Designing a nanobody against an acylphosphatase

A tryptophan lies on one strand of our target, an acylphosphatase from Actinomycetota, amid a mixture of acidic, basic and hydrophobic side chains. What should a nanobody offer such a surface? Every structure and every shift in binding discussed here is a computer prediction, with no measurement behind it.

The target sequence: MTQRRRVVAHGNVQGVFFRDSTRREAERRGVAGWAENLSDGTVGAVFEGPEADVEAMVEFVRGGPGHSTVDGLDVAVEEPEGLSGFLTR

The starting nanobody: QVQLQESGGGLVQSGGSLRLSCAASRNVSSFHEIGWYRQAPGNQRELVASIFDDGILRYVDSVKGRFTISRDIAENTVYLQMNSLNPEDTAVYYCKGTLLVRRVFNSYWGKGTQVTVSS

Computed backbone of the complex, before any changes:
Amino acid sequence: MTQRRRVVAHGNVQGVFFRDSTRREAERRGVAGWAENLSDGTVGAVFEGPEADVEAMVEFVRGGPGHSTVDGLDVAVEEPEGLSGFLTR
Amino acid sequence: QVQLQESGGGLVQSGGSLRLSCAASRNVSSFHEIGWYRQAPGNQRELVASIFDDGILRYVDSVKGRFTISRDIAENTVYLQMNSLNPEDTAVYYCKGTLLVRRVFNSYWGKGTQVTVSS
């Protein structure tokens, strides 16, 4: 069953390869979605896919991908939207 | 209060065209993401097309080349131009806008407009 999570990561998360590292892990797992820099200095991401893989992506970003330091992570459950592929913006 | 109102739905023959409008109660560029979703009977709601705040567009593969999403900032309206319609496009079409407030994304939905494509 497809699941969707939206996250907002706080900390030293922009300019540290967060989005690119997250995209590569998502592609490895076949998880759809995106990662994006937000104007308040945080990074947002959306993950869609099988529950186990989506949960793994949430834990991956909690751990601070790339050179990032994540000191907080907001996680929300959302309804799937039929996404394919993973992009960065 | 955020309000979204769809219009432009109706009955159209296969191969025909329709243009949907979503009138927003706030500047359409202030949404983090705004776009169109559809739901056919017995199916889950799915993305059709959306626009991010920076102008990047997304389309589901089944509508690429046939549908075009656009926005008119002066009129606070998002459009979906639907060309080459086929019966599989029959659904209720919803406008959805997403805002980021205090690190939380909030979604707002219109009430939907029916599109019916006859063979």

Numbering runs sequentially along each chain, without an antibody scheme. All changes are in the nanobody, and each round is built on and compared with the best design so far, the incumbent.

Problem. K96 in CDR3 forms a salt bridge with target E81 but also lies near the like-charged target R4. What does K96G do?

Solution. It is predicted to be strongly deleterious, leaving no reliable binding arrangement. Glycine removes the possible repulsion along with the salt bridge, which suggests that the attraction matters more.

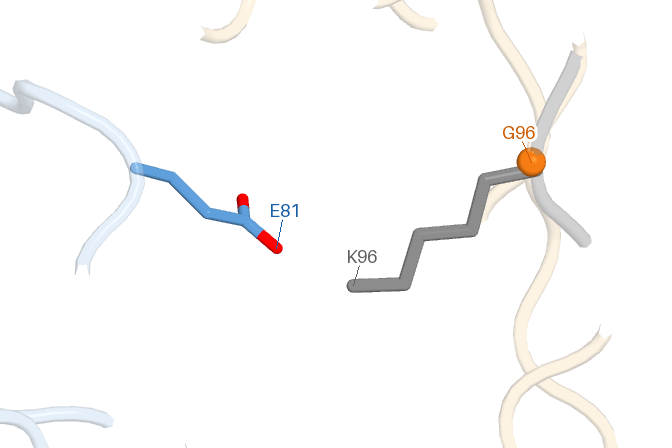
K96G near target E81, with the old side chain gray, the new one orange and target residues blue, as in all the close-ups. These views use one predicted model apiece and draw its polar contacts as dashes; the text counts only contacts that most of the models share.

Problem. F52 in CDR2 rests against target W34 and R89, while T98 in CDR3 just grazes target R6. How does F52D+T98S fare?

Solution. The pair ranks far worse, and its placement is uncertain. Losing an aromatic ring beside the tryptophan is a plausible cause, though the two changes are not separated here.

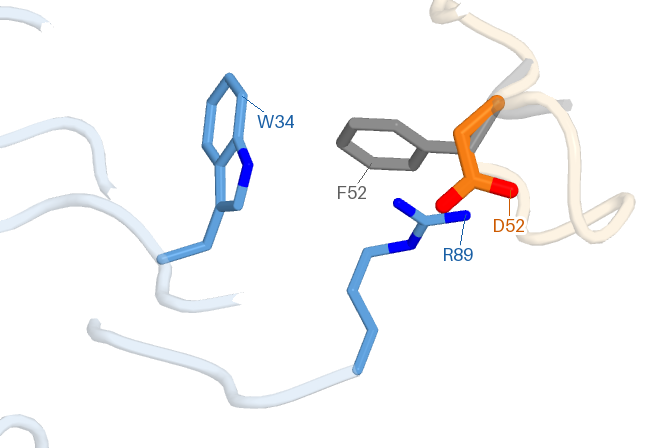
F52D beside target W34 and R89.

Problem. In CDR3, L100 leans on target L38, and R103 packs and hydrogen-bonds with target H10 while pairing with target D74. What follows from L100R+R103Y?

Solution. This design ranks better and becomes the incumbent. R100 keeps the L38 contact and adds a salt bridge to target D40. Y103 gives up the polar links but lies against target V8 and H10, while the binder's F105 leaves V8. Arginine's long stem and charged tip seem suited to a leucine beside an aspartate, but either change could supply the gain.

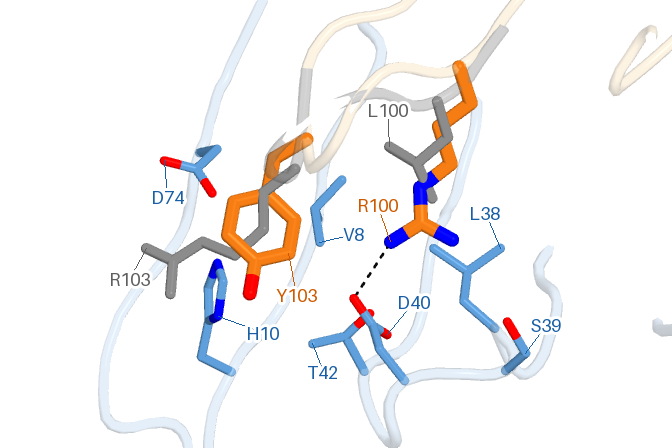
L100R+R103Y among target V8, H10, L38, D40 and D74.

Problem. D53 and D54 in CDR2 both form salt bridges with target R89. What happens with D53E+D54Q?

Solution. The prediction is strongly deleterious, with no dependable pose. Both side chains grow longer and one loses its charge, so the fit around R89 may suffer from altered reach, weaker attraction or both.

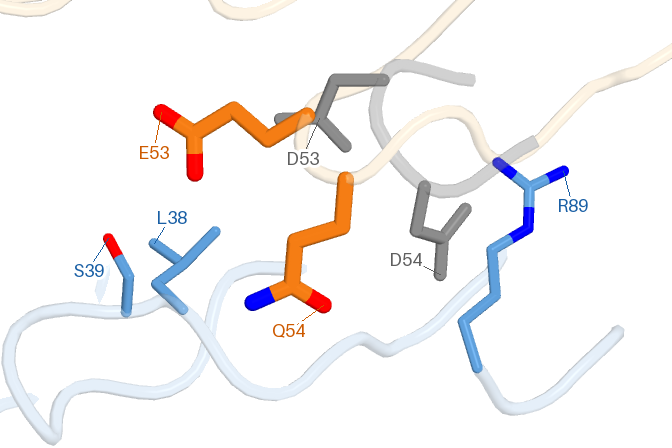
D53E+D54Q with target L38, S39 and R89.

Problem. R100 touches target L38 and pairs with target D40. What does the reversal R100L do?

Solution. It ranks worse. Leucine still meets L38, and the binder's Y103 picks up contacts with target D40 and T42, but the salt bridge is gone. As the only change, it supports a role for positive charge at position 100.

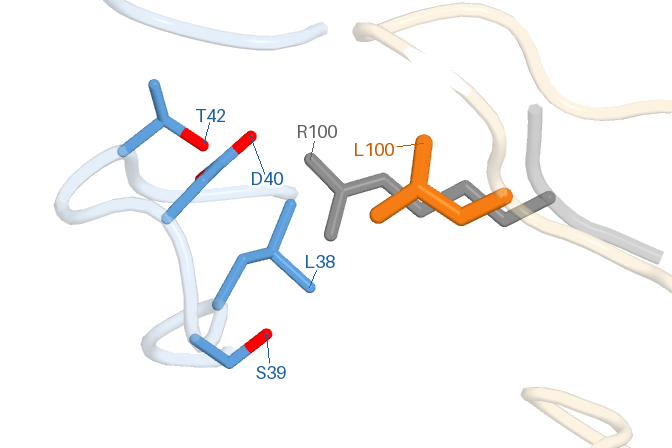
R100L near target L38 and D40.

Problem. Return to F52, lying against target W34 and R89. How does an acid fare here, in F52E?

Solution. Far worse is the ranking, and the model cannot place the binder with confidence. Glutamate could in principle pair with R89, but that apparently cannot replace a flat, nonpolar ring against W34.

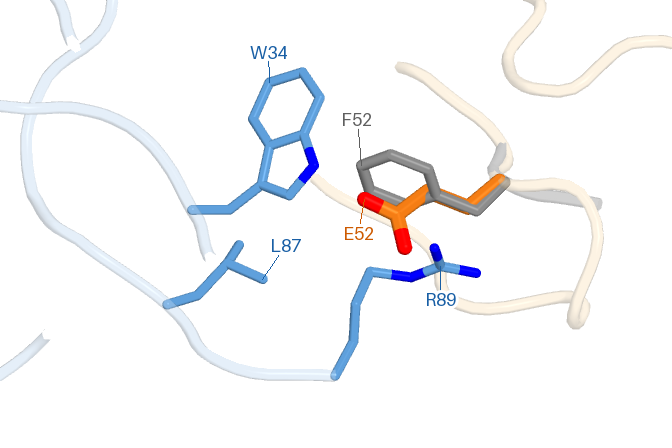
F52E with target W34, L87 and R89.

Problem. R100 spans target L38 and D40, and Y103 covers target V8 and H10. What about R100V+Y103R?

Solution. The combination is predicted to be deleterious. V100 makes no lasting contact. R103 packs and hydrogen-bonds with H10 and takes over the salt bridge to D40. Reaching that acid from another position seems insufficient, perhaps because these residues no longer cover L38 and V8.

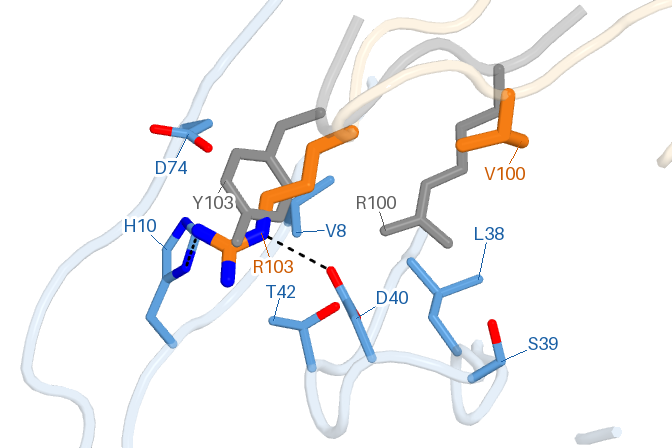
R100V+Y103R among target V8, H10, L38 and D40.

Problem. H32 in CDR1 hydrogen-bonds to target E36. What is the effect of H32L?

Solution. It ranks far worse and yields no trustworthy complex. Leucine offers bulk but no hydrogen-bonding group, which probably leaves the glutamate short of a partner.

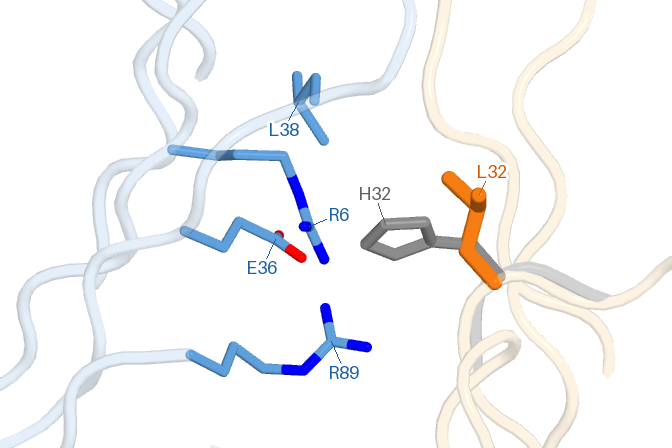
H32L near target R6, E36 and L38.

Problem. F52Y adds a hydroxyl to the ring that meets target W34 and R89. How does it compare?

Solution. Even this is predicted to be strongly deleterious, and the pose becomes doubtful. Aromatic character alone is evidently not enough. The hydroxyl may be crowded or buried without a partner, though the contacts do not settle this.

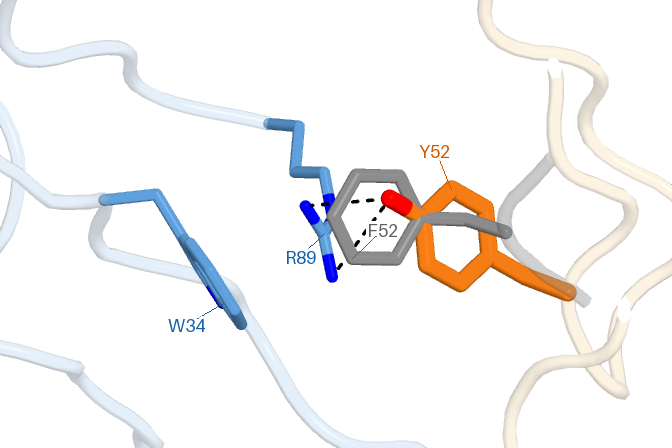
F52Y beside target W34 and R89.

Problem. E33 in CDR1 only brushes target W34. What does shortening it with E33D do?

Solution. The change is predicted to be strongly beneficial, giving a new incumbent. D33 has no persistent target contact. Elsewhere, the binder's H32 now packs against target E36, and its framework L47 gains a backbone hydrogen bond with target G82. In the starting design E33 lay near target E81, so a shorter acid may ease repulsion and let its neighbours settle, but that is an inference.

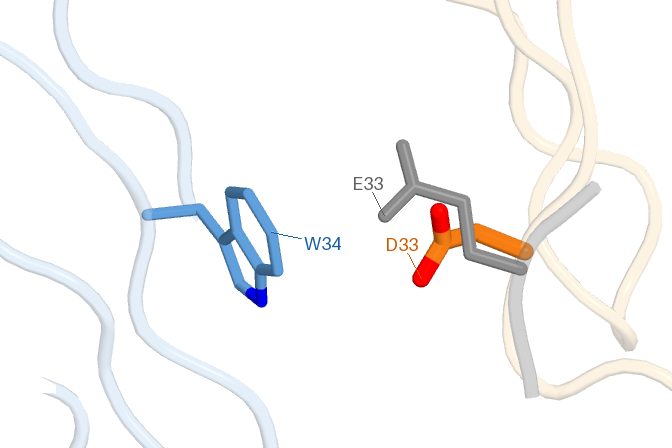
E33D near target W34.

Problem. D54 pairs with target R89, while R100 pairs with target D40 and touches L38. Where does D54S+R100L rank?

Solution. It falls far below the incumbent, with no convincing pose. Both residues give up their charges. R100L was unfavorable alone in an earlier design, so serine's share is unknown.

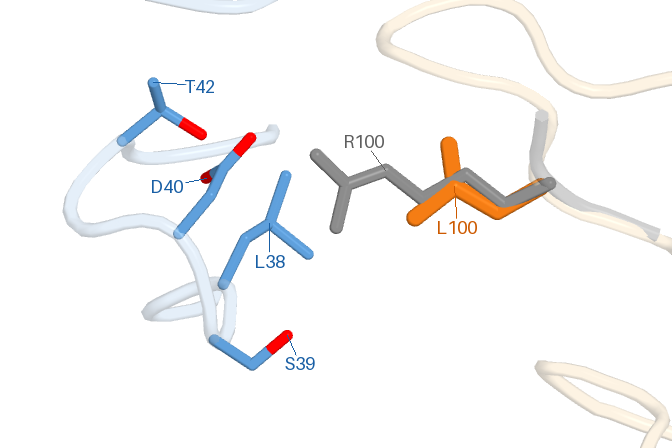
R100L near target L38 and D40.

Problem. F52 lies on target W34 and R89, and Y103 on target V8 and H10. What comes of F52L+Y103I?

Solution. A strongly deleterious effect is predicted, and the binder's position is unresolved. Branched hydrophobic side chains may match these surfaces less well than flat rings, although one change alone could be responsible.

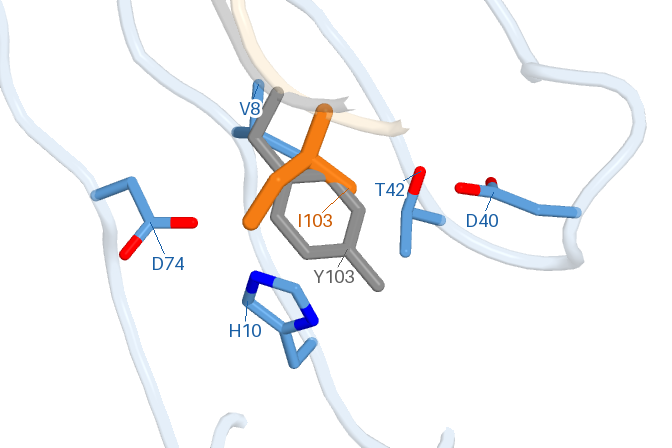
Y103I near target V8 and H10.

Problem. Take D54, the partner of target R89, together with Y103, which rests on target V8 and H10. What does D54E+Y103N do?

Solution. It ranks far worse, without a secure placement. Glutamate keeps the charge but extends it, and asparagine offers little nonpolar surface for V8. Either could explain the loss.

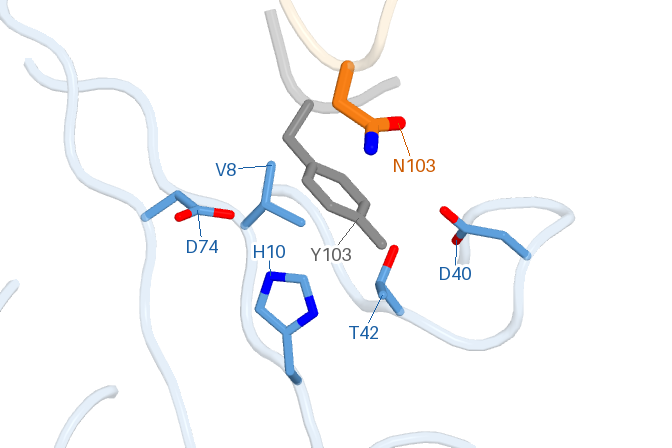
Y103N near target V8 and H10.

Problem. I56 in CDR2 makes only glancing contact with target R89, and R100 engages target L38 and D40. How does I56F+R100K fare?

Solution. The pair is predicted to be beneficial and takes over as incumbent. F56 packs against target L87 and R89, and K100 preserves both of arginine's interactions, while the binder's H32 loses its packing on target E36. The added aromatic contact is a plausible source of the gain, but neither change is tested alone.

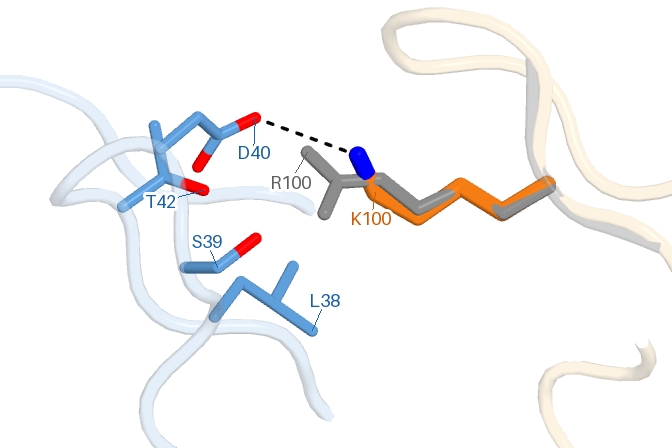
R100K with target L38 and D40.

Problem. H32 still hydrogen-bonds to target E36. What happens with H32I?

Solution. The design ranks far worse, and no clear binding mode emerges. Two differently shaped hydrophobic replacements now agree, pointing to histidine's polar ring as the useful feature.

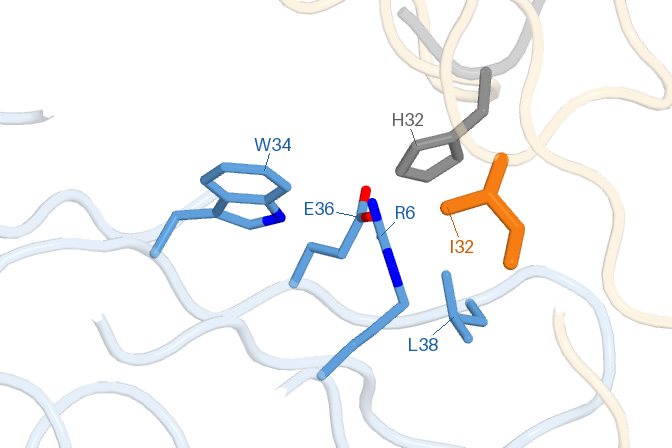
H32I near target R6, W34 and E36.

Problem. D54 has its salt bridge to target R89, and R102 in CDR3 scarcely reaches target D40. What of D54L+R102T?

Solution. This is predicted to be strongly deleterious, with an unreliable pose. The lost salt bridge is the likelier cause. Every design replacing D54 has ranked far worse, though each carried another change too.

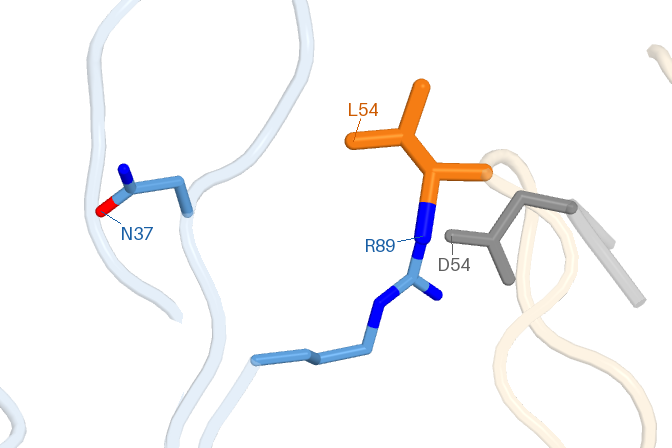
D54L near target N37 and R89.

Problem. K100 lies along target L38 and pairs with target D40. What does K100L do?

Solution. It ranks far worse, and confidence in the complex is lost. Leucine cannot pair with D40, again suggesting that the charge matters. The contacts do not explain why the penalty exceeds that of R100L.

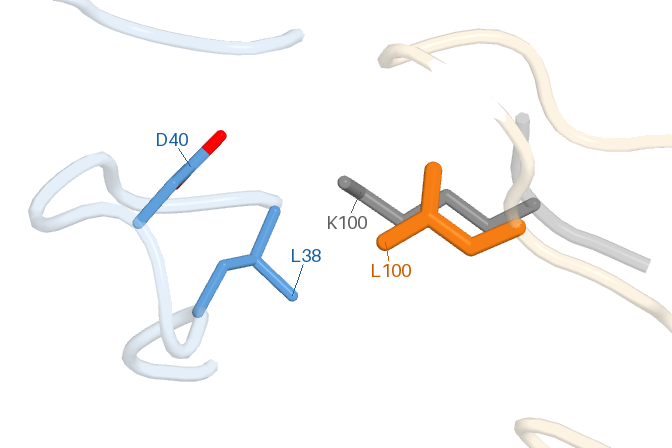
K100L beside target L38 and D40.

Problem. K96 packs and pairs with target E81, with target R4 nearby. What does reversing its charge with K96D do?

Solution. The reversal is predicted to be strongly deleterious, leaving no credible pose. Aspartate might attract R4, but it would repel E81. As with glycine, losing lysine's link to E81 appears to dominate.

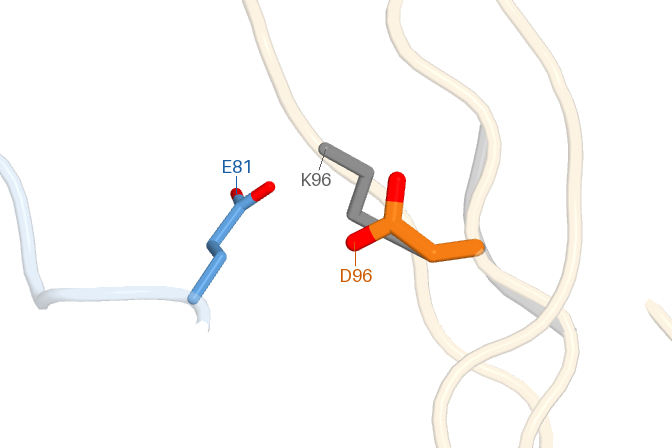
K96D near target E81.

The best design overall is the one produced by I56F+R100K. Relative to the start it carries E33D+I56F+L100K+R103Y, ranks far better and has a confidently predicted interface.

Its sequence: QVQLQESGGGLVQSGGSLRLSCAASRNVSSFHDIGWYRQAPGNQRELVASIFDDGFLRYVDSVKGRFTISRDIAENTVYLQMNSLNPEDTAVYYCKGTLKVRYVFNSYWGKGTQVTVSS

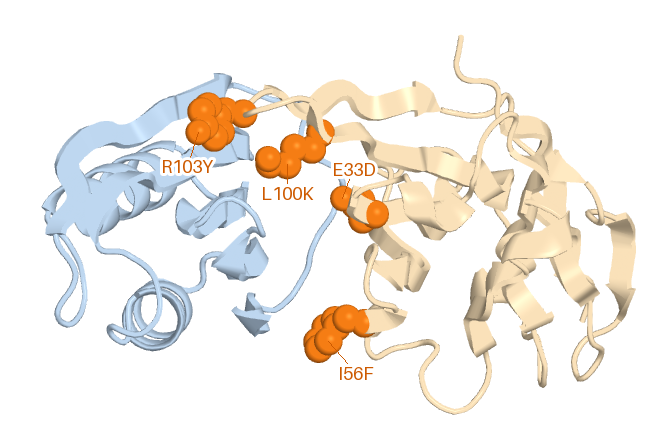
The final complex, with the target pale blue, the binder pale orange and side chains that differ from the start as orange spheres.

What, then, does this target want? Around target W34, L87 and R89, the predictions favor phenylalanine at binder position 52, where acids and even tyrosine rank far worse. They also favor keeping the aspartates at 53 and 54 and adding phenylalanine at 56, though that evidence comes from paired changes. The binder's R58, never varied, touches L87 and hydrogen-bonds to the target backbone.

The target's acids are best served, in these models, by histidine at 32 for E36, lysine at 96 for E81, and lysine or arginine at 100, long enough to cross L38 and reach D40. Framework Y37, L47 and W109 also meet the target loop around E81. Tyrosine at 103 suits target V8 and H10, although its contribution is never isolated, and the shorter aspartate is preferred to glutamate at 33. Above all, the predictions argue against replacing the polar partners at 32 and 100 with hydrophobic side chains, removing or reversing the charge at 96, or altering the ring at 52.